# Shaping an antibody against an actinomycete histone deacetylase

Our target was a protein from Actinomycetes annotated as a histone deacetylase, or possibly one domain of it. The site was a stretch of loop and its neighbouring helices, with both acidic and basic side chains on offer.

Here is the target: MTTPVWYAAYGSNLSAQRFARYLEGGRAAGAQRTHPGARDATPPSGVRPVRLPGQVFFAGESSSWGGGVAYLDVAVQGEALGRAYRITDEQLADVVAQEMHREPGEIIDLPGVLAAQTLALGDGDYETLHVVGELDGEPVLTFTCPDGAAPQLGLAAPSRPYVEVIARGLLDAHDLQPREVLAYLEGLPGVRGEWTSADLRTTVLAAATAPA

And here is the antibody Fv we started from: VH: DVQLQESGPSLVKPSQTLSLTCSVTGDSITNDIWSWIRKFPGNRLEYMGYVFGKSRSIYNPSLKSRISITRDTSKNQYYLDLNSVTTEDTATYYCANEKLEYWGQGTLVTVSA VL: DIVLTQSPATLSVTPGNSVSLSCRASQSVHDFLHWYQQKSHESPRLLIKYADELESGIPSRFRGRGRGTRFRLSINSVETEDFGMYFCQQSLGEIATFGGGTKLEIK

Predicted starting complex, target first:
């Protein structure tokens, strides 16, 4: 009935605690939004660091965080840092629906997305699926803006709370020192040239010293 | 390859404004944060300040009321204005990115009557 | 202001010998401490970032170590091209500061 996949997060869902709200429902600490949760609230059966093709960039306006929202541009040569959660295709559909402020209940054409390597679930800015790899013989999927939409989204600097959550997620998911997380983030479009080294460093250090 | 080139006068009279230009090639100045540094006779280095974002600037407090750093994205240039100079402002002035990875060649500015 | 104190002010060495330069911070800068070389008539050149990370293109005879308030730059088997000024720089503060420099000269 349902098929296991790896969902790769590269934004605030690098935080396993925050991602859990998309499955269980409720409100993450410090967040404005209460999530309805997925049809199946079962926790992920696996969690792994992952490296994704492309580049993360920040654009648009987040209603949850203020400032730019993380997208993945798969067309750019590069490597993005992510965290993969082993869930079902049904759960992934409900995660995407929640990102688009729709109710859980949609169905992903998984054979279609595997054949084409991409699938738009709708016309929104954050519901185009991509196959970005394979882990333990299972597909790794992520979702981002429509193909070719990156230039039109308008770069925008992410807010401090958003960057802090991302930094914490990176530190938790990867074997990285704070200075390596700093180097990764400061190179990303939307951060680059907008965030001072001092502000970004302070944010990364705050994330690194926060209680688990 | 990012390259930085300082330009401006080599001699400025006391009480005048020292004005320098940094021309950046190889990347858009919107992709980094850009600074001015100076080296005094006797080898003391001073970080003067930087410009970023939509013309936001952070300055060394020691220069606070005298310094202005601005940028012009259409020319891919950024600028230093240092007001009310004295002979103690004689130094080699460098442009660099905020992290000090890329440096211009430096330009000696002498403040003398 | 975070004050960086470098010692010695001048260090004379015969090529082939090894040296160590000190930088002391007035307060902890964690590992946000970097080392630069400046030869006569040249711009400063980044050698070591974050206390111990060798910058690309810098010879492996250069080594940085330290954390907090005490840092050292070592040069193993000094070569004639290594003579010049060496500066430490902190990036913890909103405005960077530099040490007063160590002049490395031929003995």
């Amino acid at each position: 009935m349902t098929t296991p996949v790896w969902y790769a997060a590269y934004g605030s869902n690098l935080s396993a605690q925050r991602f859990a709200r998309y499955l269980e429902g409720g409100r993450a600490a410090g967040a404005q939004r209460t999530h309805p949760g997925a049809r199946d609230a079962t926790p992920p059966s696996g969690v792994r660091p992952v490296r994704l093709p492309g580049q993360v960039f920040f654009a648009g306006e987040s209603s949850s965080w203020g400032g730019g929202v993380a997208y993945l541009d798969v067309a750019v040569q590069g490597e993005a840092l992510g965290r993969a959660y082993r869930i079902t295709d049904e759960q992934l559909a409900d995660v995407v629906a929640q990102e688009m402020h729709r109710e859980p209940g949609e169905i992903i054409d998984l054979p279609g997305v595997l054949a084409a390597q991409t699938l738009a679930l709708g016309d929104g800015d954050y519901e185009t699926l991509h196959v970005v790899g394979e882990l333990d013989g299972e597909p790794v999927l992520t979702f981002t803006c429509p193909d070719g939409a990156a230039p039109q989204l308008g770069l925008a600097a992410p807010s401090r709370p958003y960057v802090e959550v991302i930094a914490r997620g990176l530190l938790d998911a990867h074997d990285l020192q704070p200075r390596e997380v700093l180097a990764y983030l400061e190179g990303l479009p939307g951060v680059r040239g907008e965030w001072t080294s001092a502000d970004l460093r302070t944010t990364v250090l705050a994330a690194a010293t926060a209680p688990a | 390859d990012v390259q930085l080139q300082e330009s401006g006068p080599s001699l400025v009279k006391p009480s005048q404004t020292l004005s320098l230009t940094c021309s950046v090639t190889g990347d858009s100045i919107t992709n980094d944060i850009w600074s001015w540094i100076r080296k005094f006779p006797g080898n003391r280095l001073e970080y003067m300040g930087y410009v970023f974002g939509k013309s936001r600037s952070i300055y060394n407090p020691s220069l606070k009321s005298r310094i202005s750093i601005t940028r012009d994205t259409s020319k891919n240039q950024y600028y230093l204005d240092l007001n009310s100079v004295t002979t103690e402002d004689t130094a080699t002035y460098y442009c660099a990115n905020e992290k000090l990875e890329y440096w211009g060649q430096g330009t000696l500015v002498t403040v003398s009557a | 202001d975070i004050v960086l104190t470098q010692s010695p002010a001048t260090l004379s060495v015969t090529p082939g010998n090894s040296v160590s330069l000190s930088c002391r911070a007035s307060q902890s800068v964690h590992d946000f401490l970097h080392w630069y070389q400046q030869k006569s008539h040249e711009s400063p050149r980044l050698l070591i970032k974050y206390a111990d990370e060798l910058e690309s293109g810098i010879p492996s005879r250069f080594r940085g170590r330290g954390r907090g308030t005490r840092f050292r730059l070592s040069i193993n088997s000094v070569e004639t091209e290594d003579f010049g000024m060496y500066f430490c720089q902190q990036s913890l503060g909103e405005i960077a500061t530099f040490g007063g420099g160590t002049k490395l000269e031929i003995k």

I'll mark the binder's heavy chain H: and its light chain L:, and leave target residues unprefixed. Numbering runs sequentially along each chain, without an antibody scheme. Every structure and binding outcome I describe was computed, and none was measured.

At the outset, the heavy chain lay along the target from R192 to S197 and reached E186, while the light chain faced R179 and R201. In each round, a script mutated the running best.

## Round 1: H:E98A and H:K99D

We began in CDR-H3, where H:E98 hydrogen-bonded to the side chain and backbone of S197, and H:K99 formed a salt bridge with E186. After H:E98A and H:K99D, predicted affinity fell far below that of the starting design, which we kept.

The variant could not be placed reliably on the target. Alanine cannot make those hydrogen bonds, and aspartate would probably repel E186, so either mutation could have been responsible.

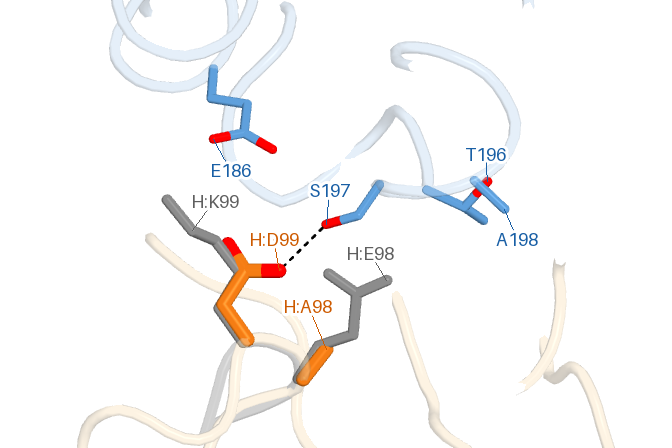
H:E98A and H:K99D near E186, T196 and S197, with old side chains gray, new ones orange and target residues blue. These views use one predicted model apiece and draw its polar contacts as dashes; the description keeps to bonds found in a majority of the models.

## Round 2: H:I33F

H:I33F put an aromatic ring in CDR-H1, where the isoleucine rested against G193 and T196. The modelled grip loosened greatly, and we kept the isoleucine.

No trustworthy binding arrangement emerged. My inference is that the ring was too bulky for a spot so close to the target's backbone.

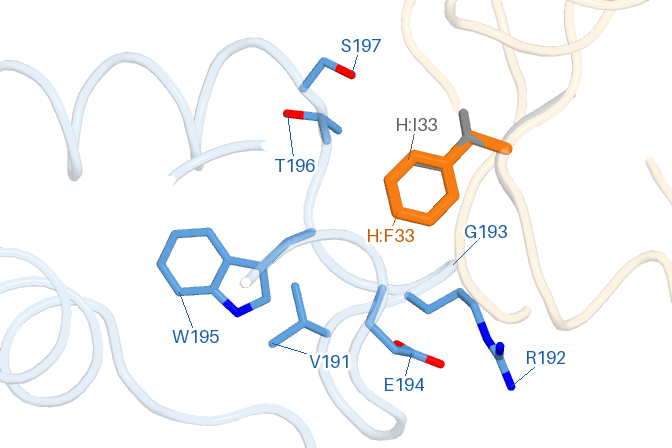
H:I33F laid onto the earlier design's pose, beside target residues V191 to S197.

## Round 3: H:I33P and L:S91D

H:I33P replaced that same isoleucine, while L:S91D changed a CDR-L3 serine whose backbone hydrogen-bonded to R201. The pair was predicted to leave the antibody binding less tightly, and was set aside.

The complex was too uncertain to yield contacts. Proline may have bent CDR-H1 away from the target loop, though this round could not separate the mutations.

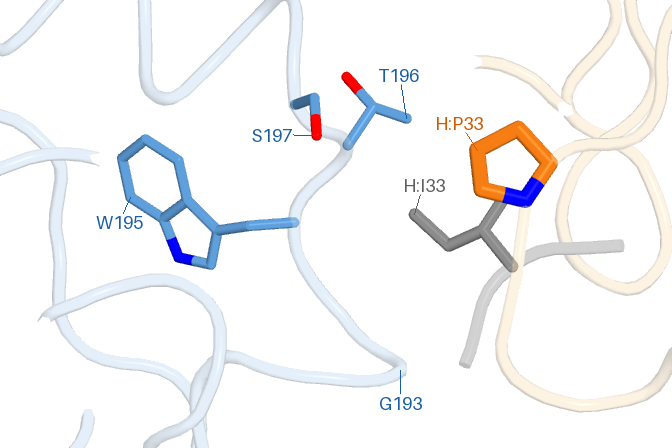
H:I33P beside G193, W195, T196 and S197.

## Round 4: L:Y50E

Now to CDR-L2, where L:Y50E replaced a tyrosine lying against R179. Predicted binding was better than that of the running best, and the mutation was carried forward.

The glutamate still lay against R179, and its backbone added a hydrogen bond to that residue. An acid plausibly suited this arginine-bearing surface, although no salt bridge from it appeared.

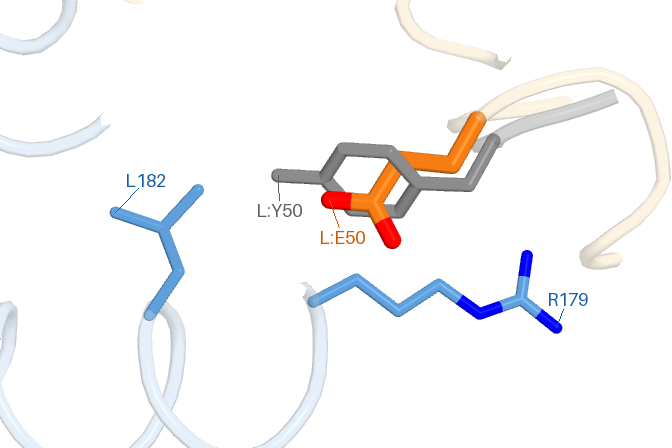
L:Y50E with target residues R179 and L182.

## Round 5: H:S57A

H:S57A removed the hydroxyl from a CDR-H2 serine that had no lasting contact with the target. Computed affinity held at about the level of the running best, which stayed in place.

The alanine found no partner either, suggesting that the hydroxyl mattered little to binding.

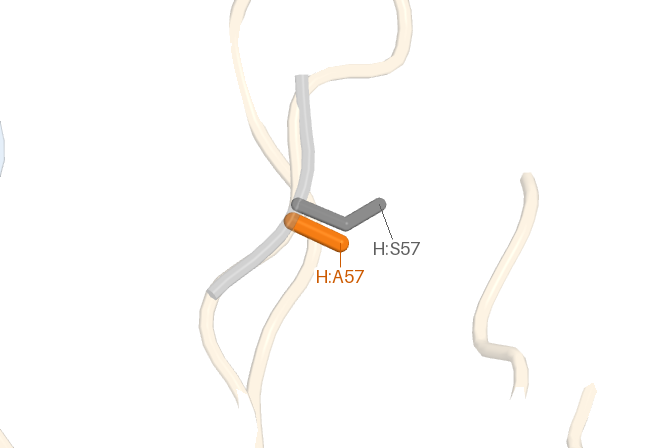
H:S57A, with no target residue near enough to draw.

## Round 6: H:N31G

H:N31G stripped the side chain from a CDR-H1 asparagine that, at this stage, only grazed R192 and G193. The predicted grip loosened sharply, so the asparagine stayed.

The variant had no dependable position on the target. Such faint contacts hardly explain so large a loss; perhaps glycine made the loop too flexible.

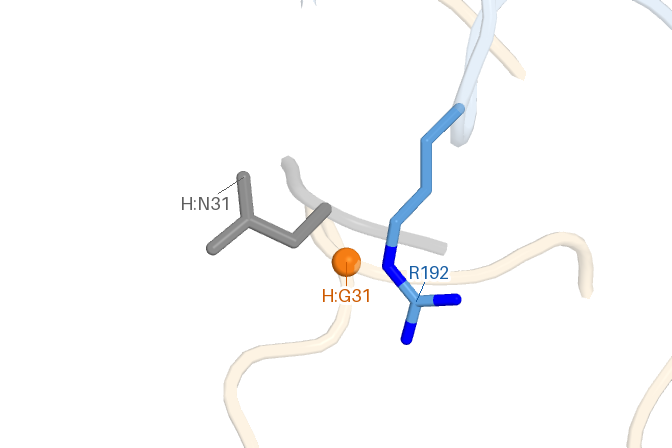
H:N31G beside R192.

## Round 7: H:G53Y and L:F32Y

H:G53Y changed a CDR-H2 glycine that hydrogen-bonded to G193, backbone to backbone. L:F32Y added a hydroxyl to a CDR-L1 ring nestled against R201 and L205. By the prediction, these left the antibody binding far less tightly, and neither was kept.

The new contacts could not be established. Tyrosine may have blocked the close approach that glycine allowed, or the light chain's new hydroxyl may have fitted poorly.

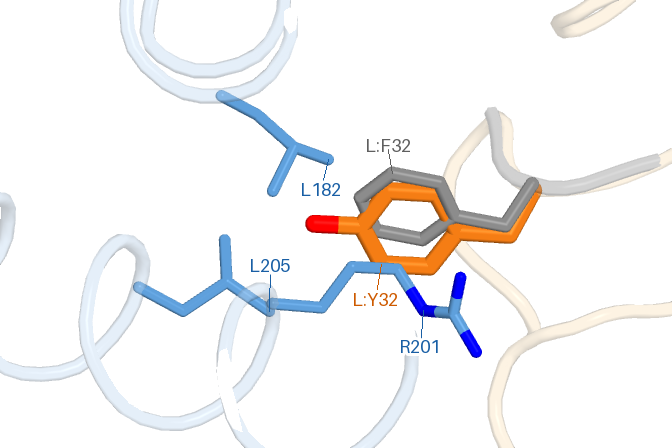
L:F32Y laid onto the earlier design's pose, near target residues L182, R201 and L205.

## Round 8: L:H30E and L:S91D

L:H30E replaced a CDR-L1 histidine that brushed L205, and L:S91D again replaced the serine whose backbone bonded to R201. Modelled binding surpassed that of the running best, and both mutations went forward.

L:D91 kept the backbone bond and added a salt bridge to R201, while L:E30 still only brushed L205. Nearby, L:L92 regained its backbone bond to R201, although L:F32 lost its packing against L205, as did L:E50 against R179. The salt bridge is the likeliest explanation, but neither mutation was tested alone. Looking back, this also cast suspicion on the proline in round 3.

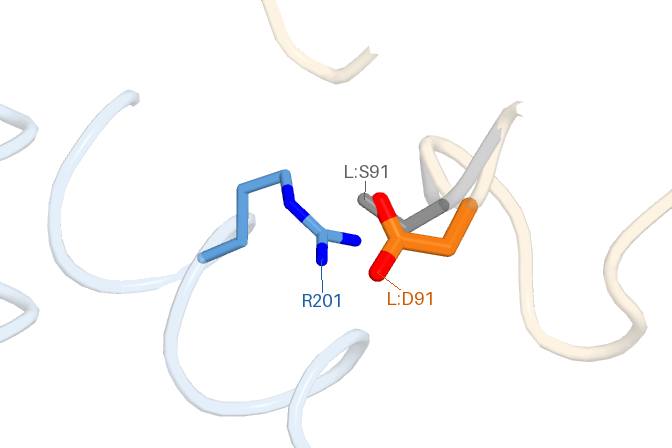
L:S91D beside R201.

## Round 9: H:N31S and H:I33F

Back in CDR-H1, H:N31S shortened the residue leaning on R192, and H:I33F enlarged the one against G193 and T196. Predicted affinity dropped steeply relative to the running best, and the pair was discarded.

No convincing complex formed in the model. Phenylalanine alone had already been costly, so we learned little about the serine.

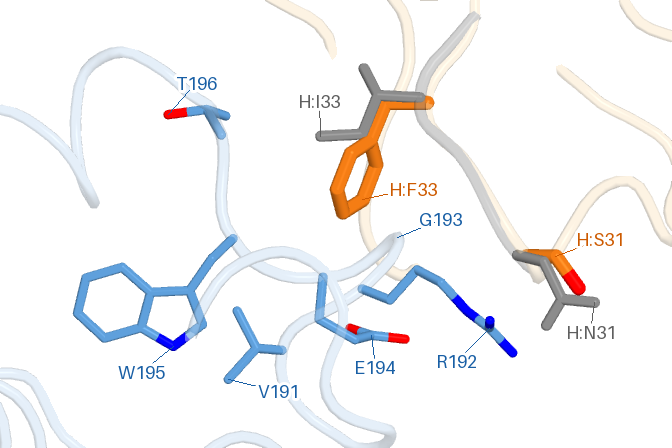
H:N31S and H:I33F laid onto the earlier design's pose, along target residues V191 to T196.

## Round 10: H:D32N and H:F52K

H:D32N neutralised a CDR-H1 aspartate in glancing contact with G193, and H:F52K replaced a CDR-H2 ring resting on T196. The computed grip tightened, giving us a new running best.

H:K52 lay along E194 and hydrogen-bonded to its backbone, while H:N32 remained marginal. H:N31 gained a hydrogen bond to R192, H:I33 reached E194, and H:K99 settled against S197. In exchange, H:E98 lost its packing and side-chain bond with S197, and L:D31 its salt bridge with R179. Both mutations made the binder more positive near the acidic E194, so either or both may have helped.

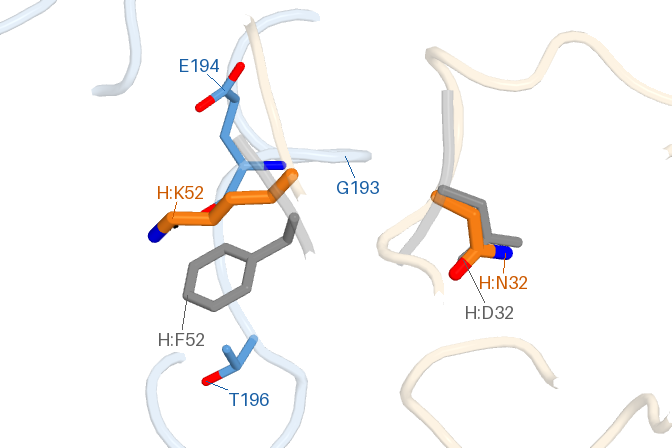
H:D32N and H:F52K with G193, E194 and T196.

## Round 11: H:N31M and H:I33L

H:N31M replaced the asparagine now bonded to R192, and H:I33L reshaped the side chain spanning G193 to T196. Together they were expected to leave the antibody binding much less tightly, and we kept neither.

The binder's placement became uncertain. Methionine lacks asparagine's hydrogen-bonding amide, and leucine branches farther from the backbone than isoleucine; either difference could have spoiled the fit.

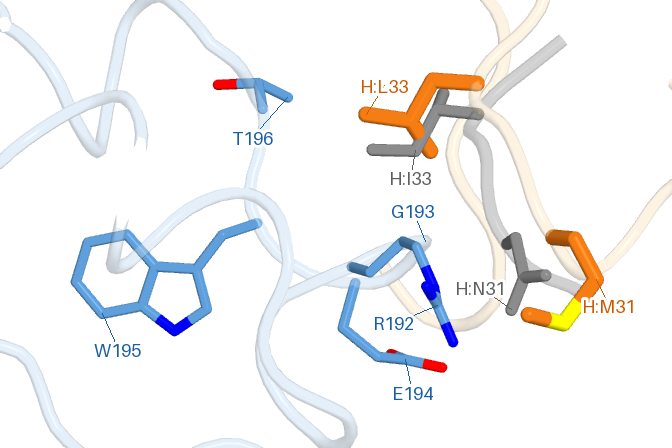
H:N31M and H:I33L along target residues R192 to T196.

## Round 12: H:R56S and H:E98P

H:R56S replaced a CDR-H2 arginine salt-bridged to E194. H:E98P replaced the glutamate that touched T196 and bonded to the backbone of S197. Predicted binding was far worse than that of the running best, which we retained.

There was no reliable complex to inspect. Serine cannot supply the charge, and proline would forfeit the hydrogen bond and might distort CDR-H3, so both remained suspects.

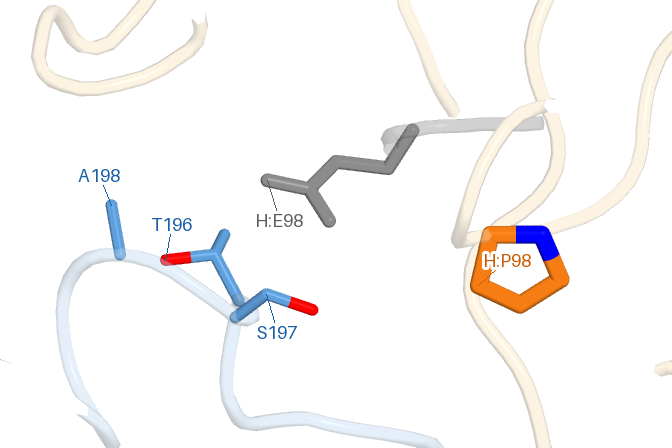
H:E98P beside T196, S197 and A198.

## Round 13: H:I33L and L:F32Y

Here H:I33L altered the contact with G193 through T196, while L:F32Y altered the ring against A198, R201 and L205. Modelled affinity decreased greatly, leaving the running best unchanged.

The variant's docking was unresolved. Both positions may demand an exact shape, but since neither mutation was ever made alone, I can't divide the blame.

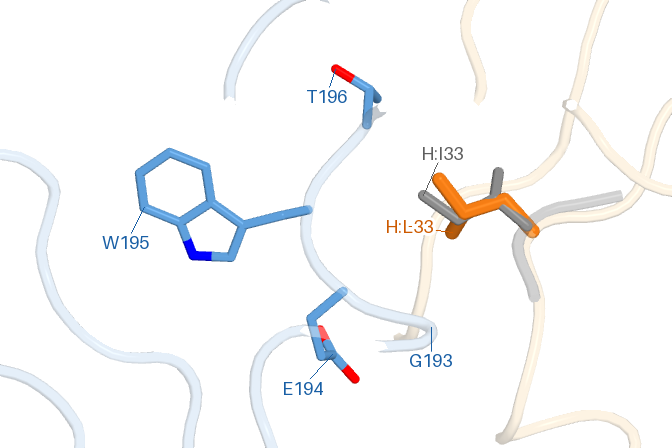
H:I33L beside G193, E194, W195 and T196.

## Round 14: H:S55G and H:E101D

H:S55G in CDR-H2 and H:E101D in CDR-H3 each trimmed a residue without a consistent target contact. The predicted grip tightened, and both joined the running best.

Neither new residue engaged the target, but look at the glycine's neighbours. The backbones of H:G53 and H:K54 gained hydrogen bonds to E194, and H:K54 also bonded to the backbone of target L155. Glycine may have let CDR-H2 adopt a closer-fitting turn, though H:E101D could also have contributed.

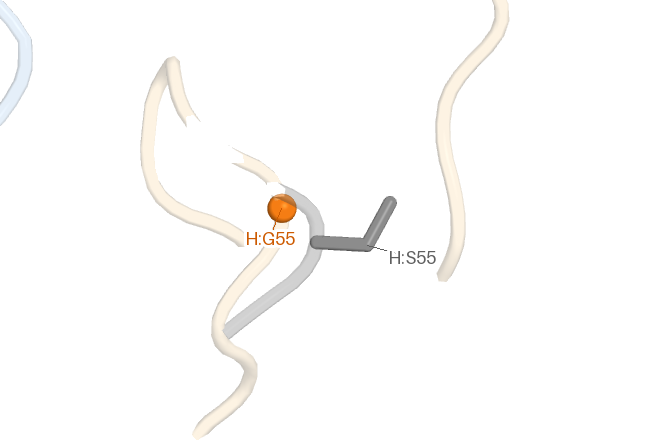
H:S55G, with no target residue within drawing range.

## Round 15: L:D31K and L:D91N

L:D31K reversed the charge of a CDR-L1 aspartate that by now held the salt bridge to R201. L:D91N neutralised an aspartate that now merely skimmed A198. The calculation suggested that these left the antibody binding far less tightly, so both were dropped.

L:N91 hydrogen-bonded to R201, but L:K31 had no stable partner. L:F32 also slipped off A198, and L:E50 off R201. Removing acids and adding a lysine probably made this surface less welcoming to arginine.

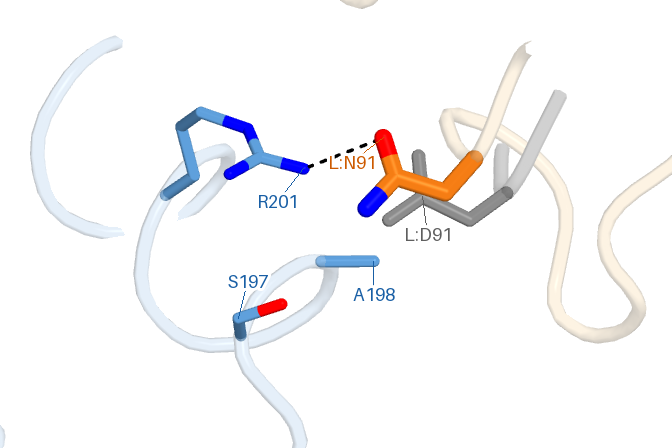
L:D91N with S197, A198 and R201.

## Round 16: H:I33Y and H:K99N

H:I33Y replaced the isoleucine along G193 to T196, and H:K99N replaced the lysine that paired with E186 and touched S197. Computed binding was much worse than that of the running best, and neither went forward.

The model offered no credible contacts. Tyrosine probably crowded the loop, as I suspected of phenylalanine, and asparagine could not have preserved the salt bridge.

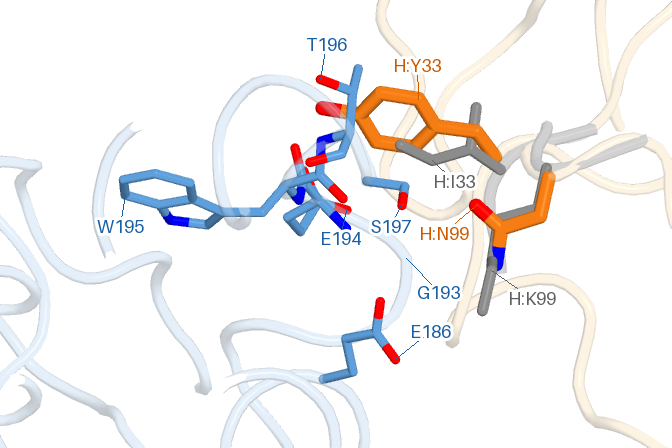
H:I33Y and H:K99N laid onto the earlier design's pose, with E186 and G193 to S197.

## Round 17: L:D31N and L:E50D

L:D31N neutralised the aspartate paired with R201, and L:E50D shortened the glutamate lying against that same arginine. Predicted affinity decreased, and the running best stood.

L:N31 lost steady contact, while L:D50 stayed against R201 and formed its own salt bridge. Apparently the new bridge did not make up for the old, which fits round 15 in suggesting that the acid's location mattered.

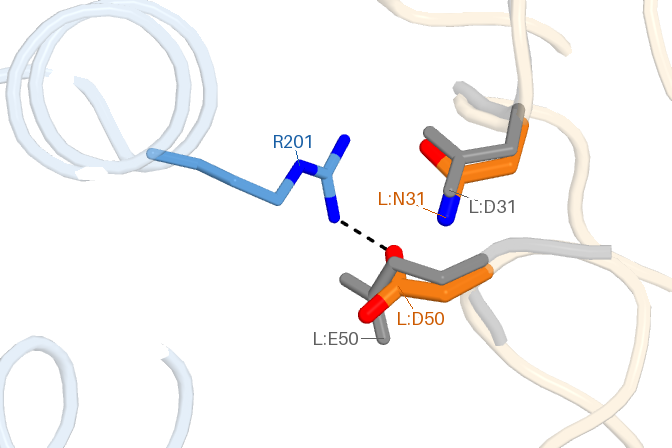
L:D31N and L:E50D around R201.

## The mutations carried forward

The overall best came from round 14. It carried H:D32N, H:F52K, H:S55G and H:E101D, together with L:H30E, L:Y50E and L:S91D. It was predicted to bind far better than the start, with a confidently modelled interface.

Here is its sequence: VH: DVQLQESGPSLVKPSQTLSLTCSVTGDSITNNIWSWIRKFPGNRLEYMGYVKGKGRSIYNPSLKSRISITRDTSKNQYYLDLNSVTTEDTATYYCANEKLDYWGQGTLVTVSA VL: DIVLTQSPATLSVTPGNSVSLSCRASQSVEDFLHWYQQKSHESPRLLIKEADELESGIPSRFRGRGRGTRFRLSINSVETEDFGMYFCQQDLGEIATFGGGTKLEIK

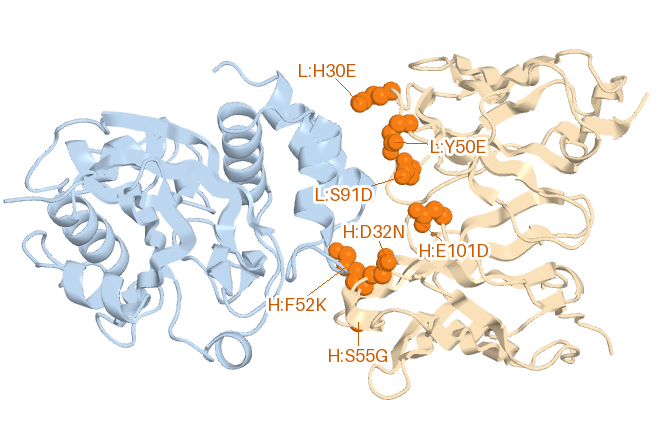
The whole final complex, with the target pale blue, the binder pale orange and side chains that differ from the start as orange spheres.

So what does this target want? Along the loop from R192 to T196, the predictions favored a close fit with hydrogen bonds: asparagine at H:31 for R192, isoleucine at H:33 across the loop, and H:Y50, which was never varied, against T196. Around G193 and E194, they favored a CDR-H2 of lysines and glycines, namely H:K52, H:G53, H:K54 and H:G55.

On the helices, they favored complementary polar groups, with H:E98 bonding to the backbone of S197 and H:K99 pairing with E186. Facing R201, they favored an acidic light chain, with L:D31 making the salt bridge, L:E50 and L:D91 nearby, and the L:F32 ring against A198 and R201.

The clearest things to avoid, because they were tested alone, were phenylalanine at H:33 and glycine at H:31. With the caution that the other evidence came from pairs, the predictions also disfavored every other replacement tried at those positions, tyrosine at H:53 or L:32, and giving up the charges of H:E98, H:K99 or L:D31.